Side-chain swaps in a minibinder against FliT

The target is the flagellar biosynthesis protein FliT from Enterobacterales.

Target sequence: MGNVQSEDYEDVYKLNLSLLEMAKEGKWDEFIELAEVYIITLHDIIENQPAEMMQDEKKNLSVMLSSLLENEDEITKTLKSRLDVLRKDMSSLQHGKKCSKAYSSQYTSAFH

Starting binder sequence: MEEKFKKARRILKEIKETYKKMPPTPEGEYDLMSLMLELAETLKEIFKDAEYYLVGDWIEEHSN

In silico complex, binder last:
Amino acid sequence: MGNVQSEDYEDVYKLNLSLLEMAKEGKWDEFIELAEVYIITLHDIIENQPAEMMQDEKKNLSVMLSSLLENEDEITKTLKSRLDVLRKDMSSLQHGKKCSKAYSSQYTSAFH
Amino acid sequence: MEEKFKKARRILKEIKETYKKMPPTPEGEYDLMSLMLELAETLKEIFKDAEYYLVGDWIEEHSN
């Protein structure tokens, strides 16, 4: 019983770490697929907690939640950093030159 | 906590729809990342609720 609970917590933590890595690498299609599994698994774990937990069970849950919060903070920081970069890129695009240059280069090849 | 899980699922659905039609531009990526940030914040709220409602008494006893 306790071994199964610890194994579920490790699995959810590994999912969370994978999400963090996919966010850092911009692998959004993989992120989206994994996030769905993560949310379903997390919901199931939290909903299936016994009404009367023993002290060791409360400790294990508390450790897991703290670990997930730390990783979620890192995911948040990563996303905010990428949003800052994108905001600066969008400011450059207000001049229209970046979009026009990339588009023209691609179509010049097709025109030959 | 059930309400926040429903919110997380709604946000994920929006992320999927946004990703499908996302143009390859900074504006498209910005919209996607904004939704992912909202998802991350909602998950943090869920973890804090779970801490408070499920293990809050244990945390208070062992934090002091």
């Amino acid at each position: 019983m306790g071994n199964v609970q610890s194994e579920d917590y490790e699995d959810v933590y590994k999912l969370n770490l994978s999400l963090l890595e996919m966010a850092k690498e911009g692998k959004w299609d993989e992120f989206i697929e994994l996030a769905e599994v993560y949310i379903i698994t997390l919901h199931d774990i939290i909903e299936n907690q016994p009404a009367e937990m023993m002290q060791d069970e409360k400790k294990n849950l508390s450790v897991m939640l703290s670990s997930l919060l730390e990783n979620e903070d890192e995911i948040t920081k990563t996303l905010k950093s990428r949003l800052d970069v994108l905001r600066k890129d969008m400011s450059s695009l207000q001049h229209g030159k970046k979009c026009s240059k990339a588009y023209s280069s691609q179509y010049t090849s097709a025109f030959h | 906590m059930e309400e926040k899980f429903k919110k997380a699922r709604r946000i994920l659905k929006e992320i999927k729809e946004t990703y499908k039609k996302m143009p390859p531009t900074p504006e498209g990526e910005y919209d996607l990342m904004s939704l992912m940030l909202e998802l991350a914040e909602t998950l943090k709220e869920i973890f804090k609720d779970a801490e408070y409602y499920l293990v809050g008494d244990w945390i208070e006893e062992h934090s002091n």

All structures and binding changes described here are computed predictions, not experimental observations.

Problem 1. The starting design is the first incumbent, the design to beat. Its F5 rests against target L42, H43 and I46, and its D57 forms a salt bridge with target K58. Does F5→Y/D57→S improve binding, or is it a liability?

Solution. Neither; it is predicted to be neutral, so the incumbent stays. Y5 meets target I39 and H43, while S57 has no steady partner. Binder R9 loses its hydrogen bond to target H43, and binder E51 gains one to target S62, so gains may offset losses.

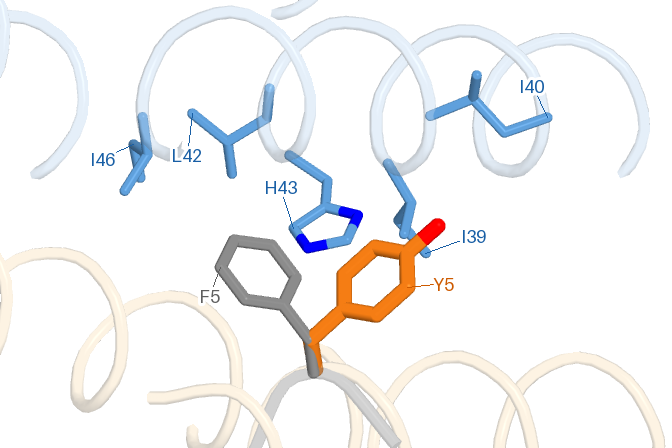
F5→Y beside target I39, L42, H43 and I46, with the old side chain gray, the new one orange and target residues blue. In every panel, a dashed line is a polar contact in that particular model; the description keeps to bonds found in a majority of the models.

Problem 2. Binder A8, in the first helix, only grazes target I39. Where does the A8→R variant stand relative to the incumbent?

Solution. Behind it in predicted binding. R8 reaches target I39, but distant contacts disappear, including the salt bridge from binder D57 to target K58. A long, charged side chain beside a hydrophobic residue may shift how the binder sits.

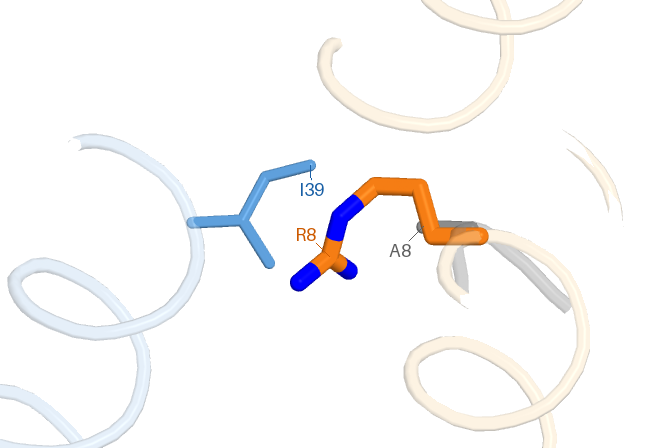
A8→R beside target I39.

Problem 3. In the binder's second helix, E27 lies against target M90 and S34 brushes target L83. Would E27→M/S34→A be a step backward?

Solution. No, the prediction is more like standing still. M27 still meets target M90, and A34 remains at the fringe of target L83. Both side chains become more hydrophobic without finding new partners, which may be why little changes.

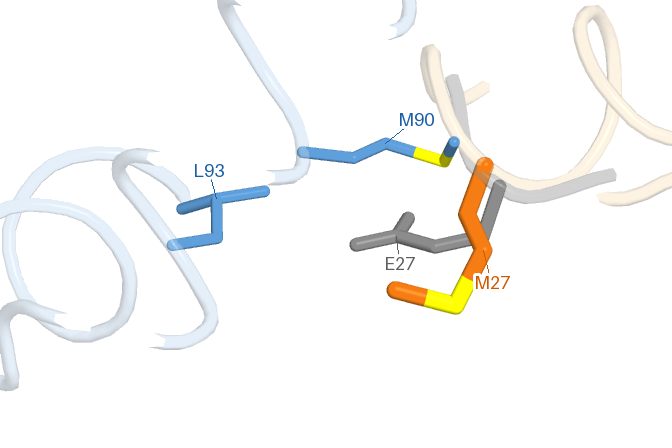
E27→M near target M90 and L93.

Problem 4. Binder E27 touches target M90 from near the start of the second helix. Is E27→P a help, a hindrance, or neither?

Solution. Neither, really, as modelled. P27 keeps the contact, and binder Y30 reaches target R87, while binder E29 loses its salt bridge to target R82. Proline is often tolerated in a helix's first turn, which probably applies here.

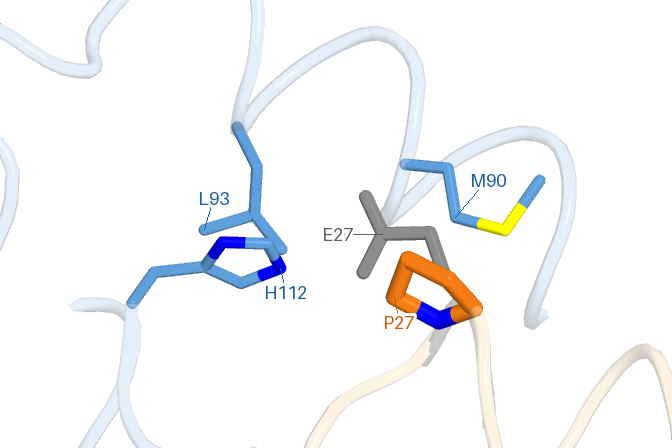
E27→P near target M90, L93 and H112.

Problem 5. Binder F5 sits against target L42, H43 and I46. Does F5→Y alone undermine what the incumbent does well?

Solution. No, it keeps pace in predicted binding. Y5 retains target L42 and H43 but leaves I46, which binder A50 now touches. Binder R9 again loses its hydrogen bond to target H43. The aromatic ring seems to preserve enough packing in this design.

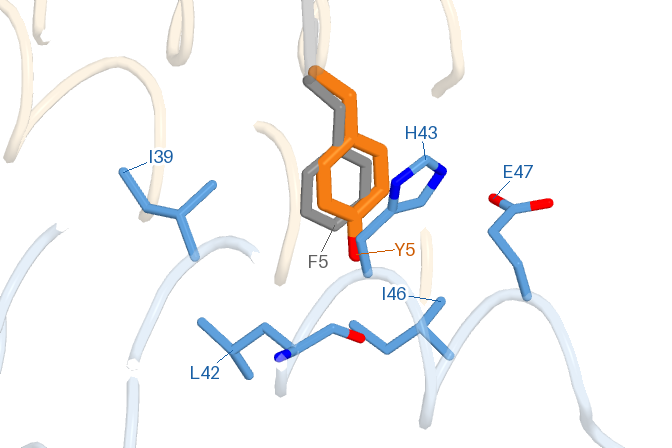
F5→Y among target I39, L42, H43, I46 and E47.

Problem 6. Binder W58 hydrogen-bonds to target Q55 and lies along K58, K59 and S62, while binder E61 skims target Q55. State whether W58→Y/E61→T is favourable or unfavourable for binding.

Solution. Favourable, by prediction, and this variant becomes the incumbent. Y58 rests on target K59, and T61 has no steady contact. Binder E51 trades packing against target L65 for a hydrogen bond to S62, and binder D57 loses its salt bridge. A smaller ring may suit this polar patch, but the contacts do not clearly explain the gain, and neither swap can be credited alone.

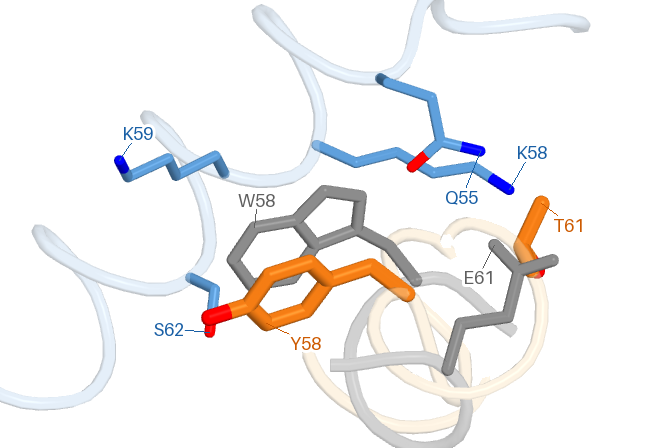
W58→Y/E61→T beside target Q55, K58, K59 and S62.

Problem 7. Binder P26 touches target M90, and binder M36 nestles among target W28, F31, I32 and L79. Does P26→Y/M36→W improve binding, or is it a liability?

Solution. It is a predicted liability. Y26 adds target L86, D89 and L93, while W36 gains target A23 and I75 but loses I32. Binder A40 and L43 also part from target E72 and Y38, respectively. The added bulk may wedge the helix away, though either swap could be responsible.

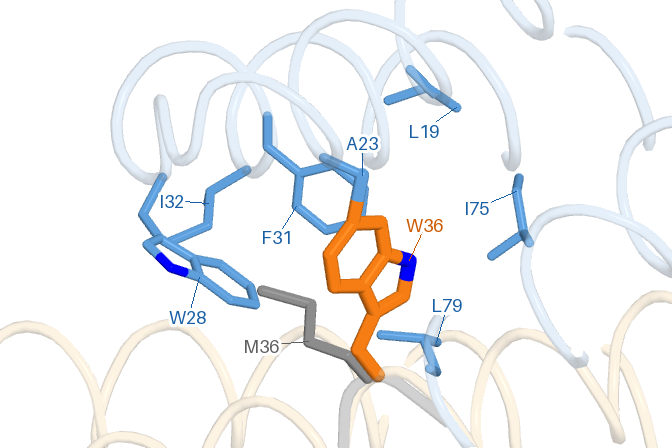
M36→W among target A23, W28, F31, I32, I75 and L79.

Problem 8. Binder L12 lies against target A35 and E36. Where does L12→K stand relative to the incumbent?

Solution. Behind it, according to the model. K12 forms a salt bridge with target E36 and touches I39, but leaves A35. The charge pair probably fails to repay the loss of leucine's hydrophobic fit, especially as binder K16 is already placed to pair with target E36.

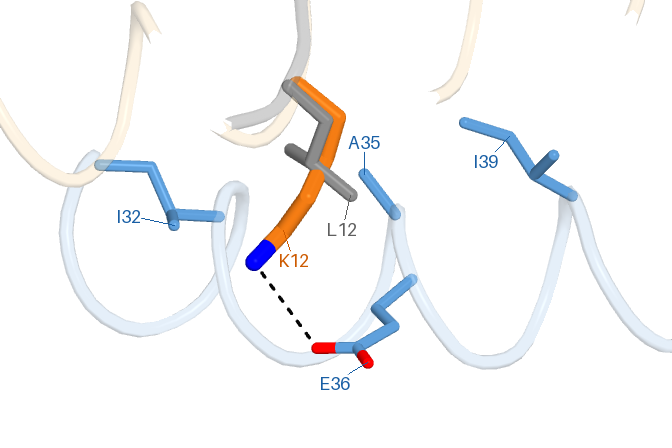
L12→K beside target I32, A35, E36 and I39.

Problem 9. Binder L37 spans target T76, L79, K80 and L83. Would L37→A be a step backward?

Solution. Yes, predicted binding worsens. Of those partners, A37 keeps only L79. A methyl group is likely too short to cover the nonpolar surface that leucine buries along this target helix.

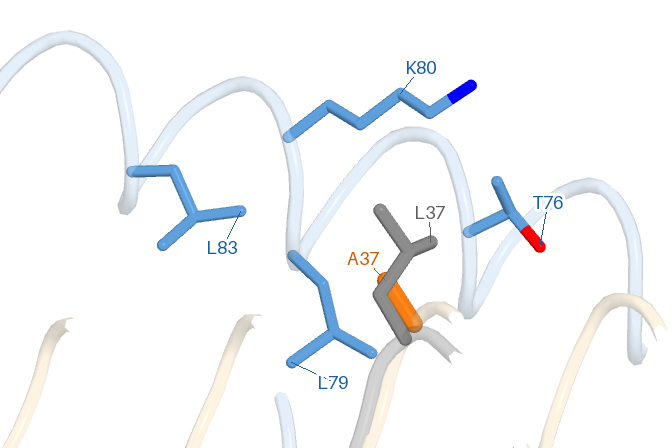
L37→A facing target T76, L79, K80 and L83.

Problem 10. Binder L54 touches target L61, and binder V55 fits against target K58, L61 and S62. What is your verdict on L54→V/V55→W: a help, a hindrance, or neither?

Solution. A large hindrance to predicted binding. V54 meets target K58 and L61, while W55 hydrogen-bonds to target S62 but loses K58 and L61. Binder F47 also leaves target L65. Tryptophan may be too big for valine's niche, although the shortening at position 54 could contribute.

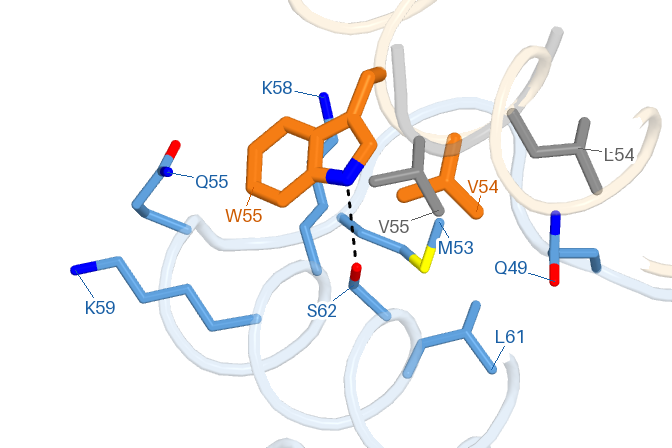
L54→V/V55→W near target Q55, K58, K59, L61 and S62.

Problem 11. Binder Y58 rests on target K59. Does Y58→F undermine what the incumbent does well?

Solution. No, it is predicted to keep pace. F58 lies against target K58 and K59, while binder V55 loses target K58. The hydroxyl appears dispensable, perhaps because the ring does the work by covering the hydrocarbon part of lysine.

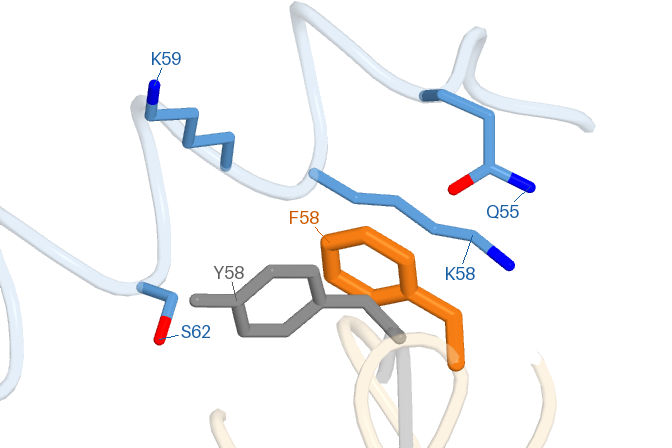
Y58→F beside target Q55, K58, K59 and S62.

Problem 12. In the incumbent, which now carries Y58 and T61, F5 still contacts target L42, H43 and I46. State whether F5→Y is favourable or unfavourable here.

Solution. Unfavourable, in the model. Y5 hydrogen-bonds to target H43 and touches I39, but gives up L42 and I46. The hydroxyl may draw the ring off that hydrophobic patch. Yet the swap is neutral in the starting design, and trial 1 loses the same contacts without a net penalty, so the cost seems to depend on the rest of the binder.

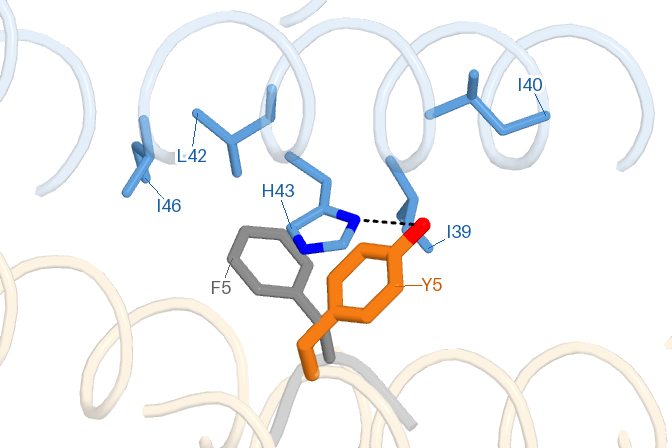
F5→Y among target I39, I40, L42, H43 and I46.

Problem 13. Binder F47 sits among target L42, L65, L68, L69 and E72. Does F47→L improve binding, or is it a liability?

Solution. It improves predicted binding and joins Y58 and T61 in the new incumbent. L47 keeps target L42, L68 and L69, while binder A50 gains target I46 and binder E51 returns to target L65. Hydrogen bonds to target D29 and S62 are lost. Leucine may fit this leucine-rich groove more comfortably, letting its neighbours settle closer.

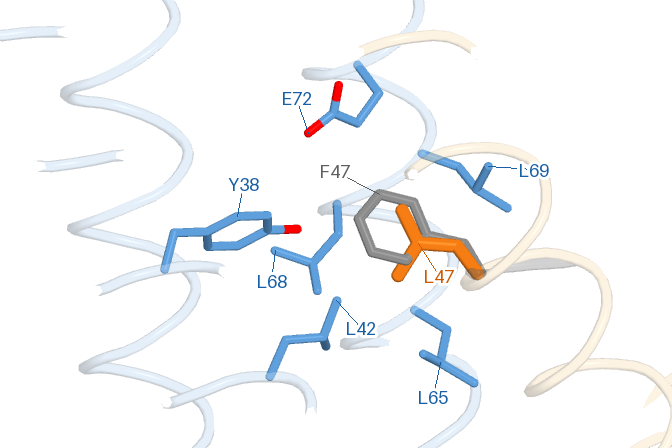
F47→L among target Y38, L42, L65, L68, L69 and E72.

Problem 14. Binder L37 covers target T76, L79, K80 and L83. Where does L37→Y stand relative to the incumbent?

Solution. Level with it in predicted binding. Y37 keeps target T76, L79 and L83, and binder Y30 gains a hydrogen bond to target R87. Together with the alanine trial, this suggests that position 37 needs nonpolar bulk more than an exact shape.

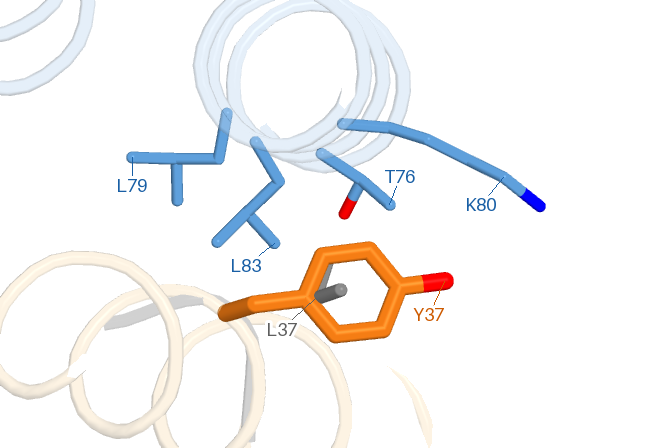
L37→Y facing target T76, L79, K80 and L83.

Problem 15. Binder I59 only brushes target S62. Would I59→L be a step backward?

Solution. No, computed binding stands still. L59 is just as marginal, so rearranging its branches probably matters little. A hydrogen bond from binder Y30 to target R87 again appears without an evident benefit.

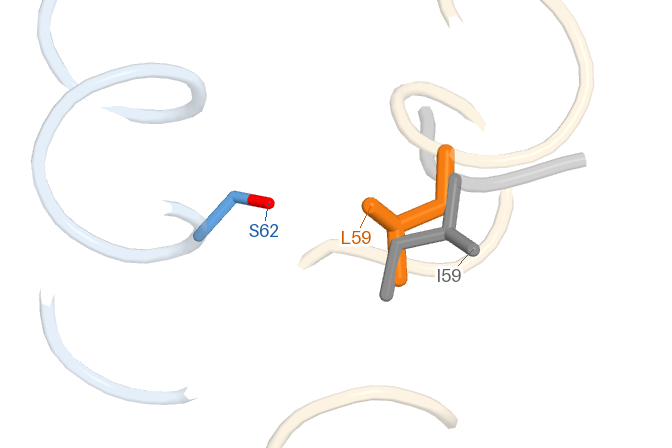
I59→L near target S62.

Problem 16. Binder L39 makes glancing contact with target A35 and I39. Is L39→R a help, a hindrance, or neither?

Solution. Neither, the model suggests. R39 reaches target F31 and forms a salt bridge with target E72. The cost of taking a charged group partly out of water may cancel that attraction.

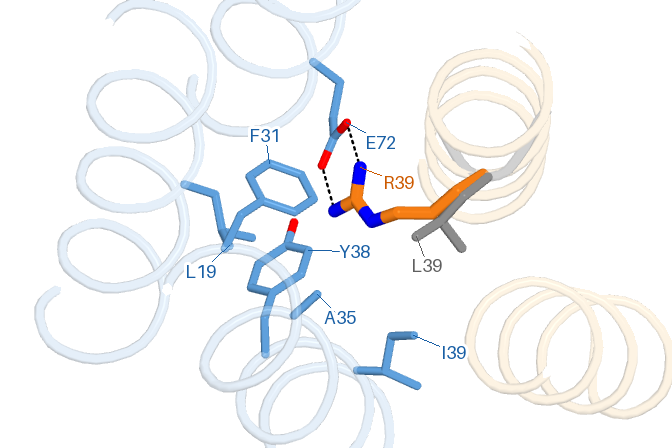
L39→R among target F31, A35, Y38, I39 and E72.

Problem 17. Binder I59 grazes target S62, and binder T61 has no steady partner. Does I59→L/T61→E undermine what the incumbent does well?

Solution. No, predicted binding keeps pace. L59 and E61 merely skim target S62 and Q55, respectively. Restoring glutamate has no apparent cost, which hints that position 58 matters more in trial 6, though the surrounding design differs.

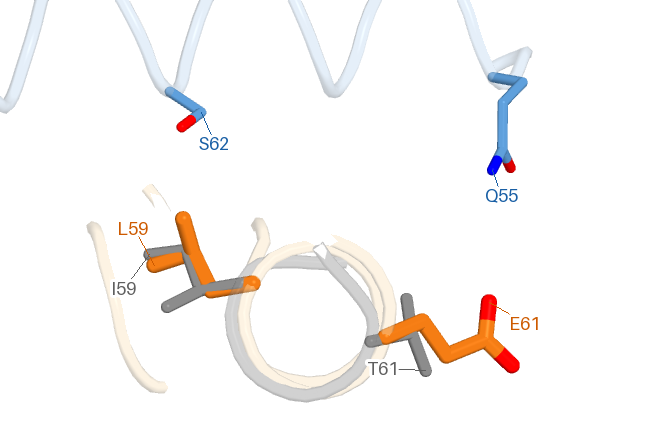
I59→L/T61→E near target Q55 and S62.

Problem 18. Binder I15 leans on target I32, and binder E27 on target M90. State whether I15→V/E27→K is favourable or unfavourable.

Solution. Neither; it looks neutral in the prediction. V15 still reaches target I32, while K27 hardly meets target M90. A smaller branched side chain seems sufficient at 15, and position 27 again appears tolerant.

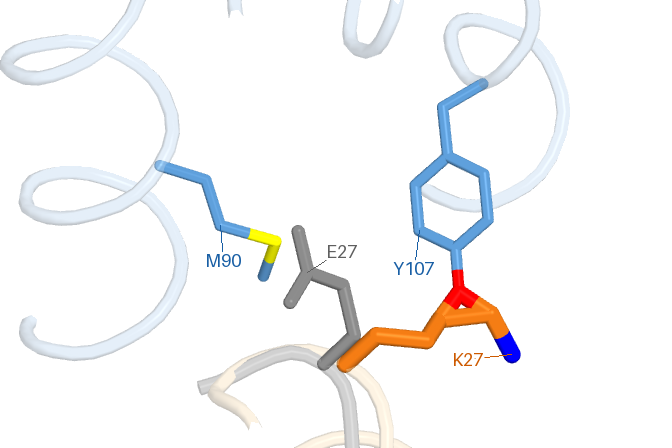
E27→K near target M90 and Y107.

Problem 19. Binder E2 hydrogen-bonds to target H43 and lies near the like charge of target E47. Does E2→Q improve binding, or is it a liability?

Solution. Neither; the computed effect is neutral. Q2 removes the like-charge pairing and hydrogen-bonds to both target residues. Near the chain's end, competition from water may leave such bonds worth little.

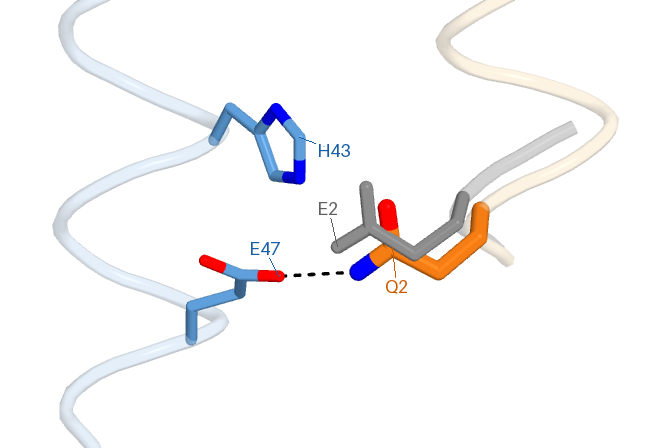
E2→Q beside target H43 and E47.

The best design overall is the incumbent from trial 13, carrying F47→L/W58→Y/E61→T. It is predicted to bind far better than the start, and its interface is modelled with confidence.

Final binder sequence: MEEKFKKARRILKEIKETYKKMPPTPEGEYDLMSLMLELAETLKEILKDAEYYLVGDYIETHSN

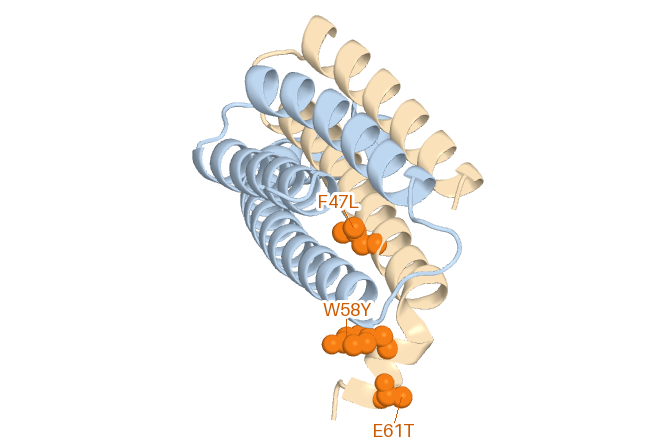
The final complex, with the target pale blue, the binder pale orange and the side chains of F47→L/W58→Y/E61→T as orange spheres.

The predictions favour a long hydrophobic face with side chains sized to the target's helices. On the binder's first helix, F5 covers target I39, L42, H43 and I46, L12 meets target A35, and I15 and Y19 lie against target I32. On the second, Y30, M33 and M36 cover the surface around target W28, L79 and L83. Binder position 37 needs bulk, such as leucine or tyrosine, and 47 does better with leucine than phenylalanine. Binder L54 and V55 are best kept, and tyrosine or phenylalanine serves at 58. Salt bridges flank this face, from binder K16, E29, K44 and D57 to target E36, R82, D73 and K58, respectively.

The predictions disfavour arginine at binder position 8, lysine at 12, alanine at 37, the pair P26→Y/M36→W and especially L54→V/V55→W. Tyrosine at 5 is neutral at best, while the swaps tried at 2, 27, 39 and 59 change little. Across these variants, a comfortable hydrophobic fit appears to do more for predicted binding than an extra hydrogen bond or salt bridge.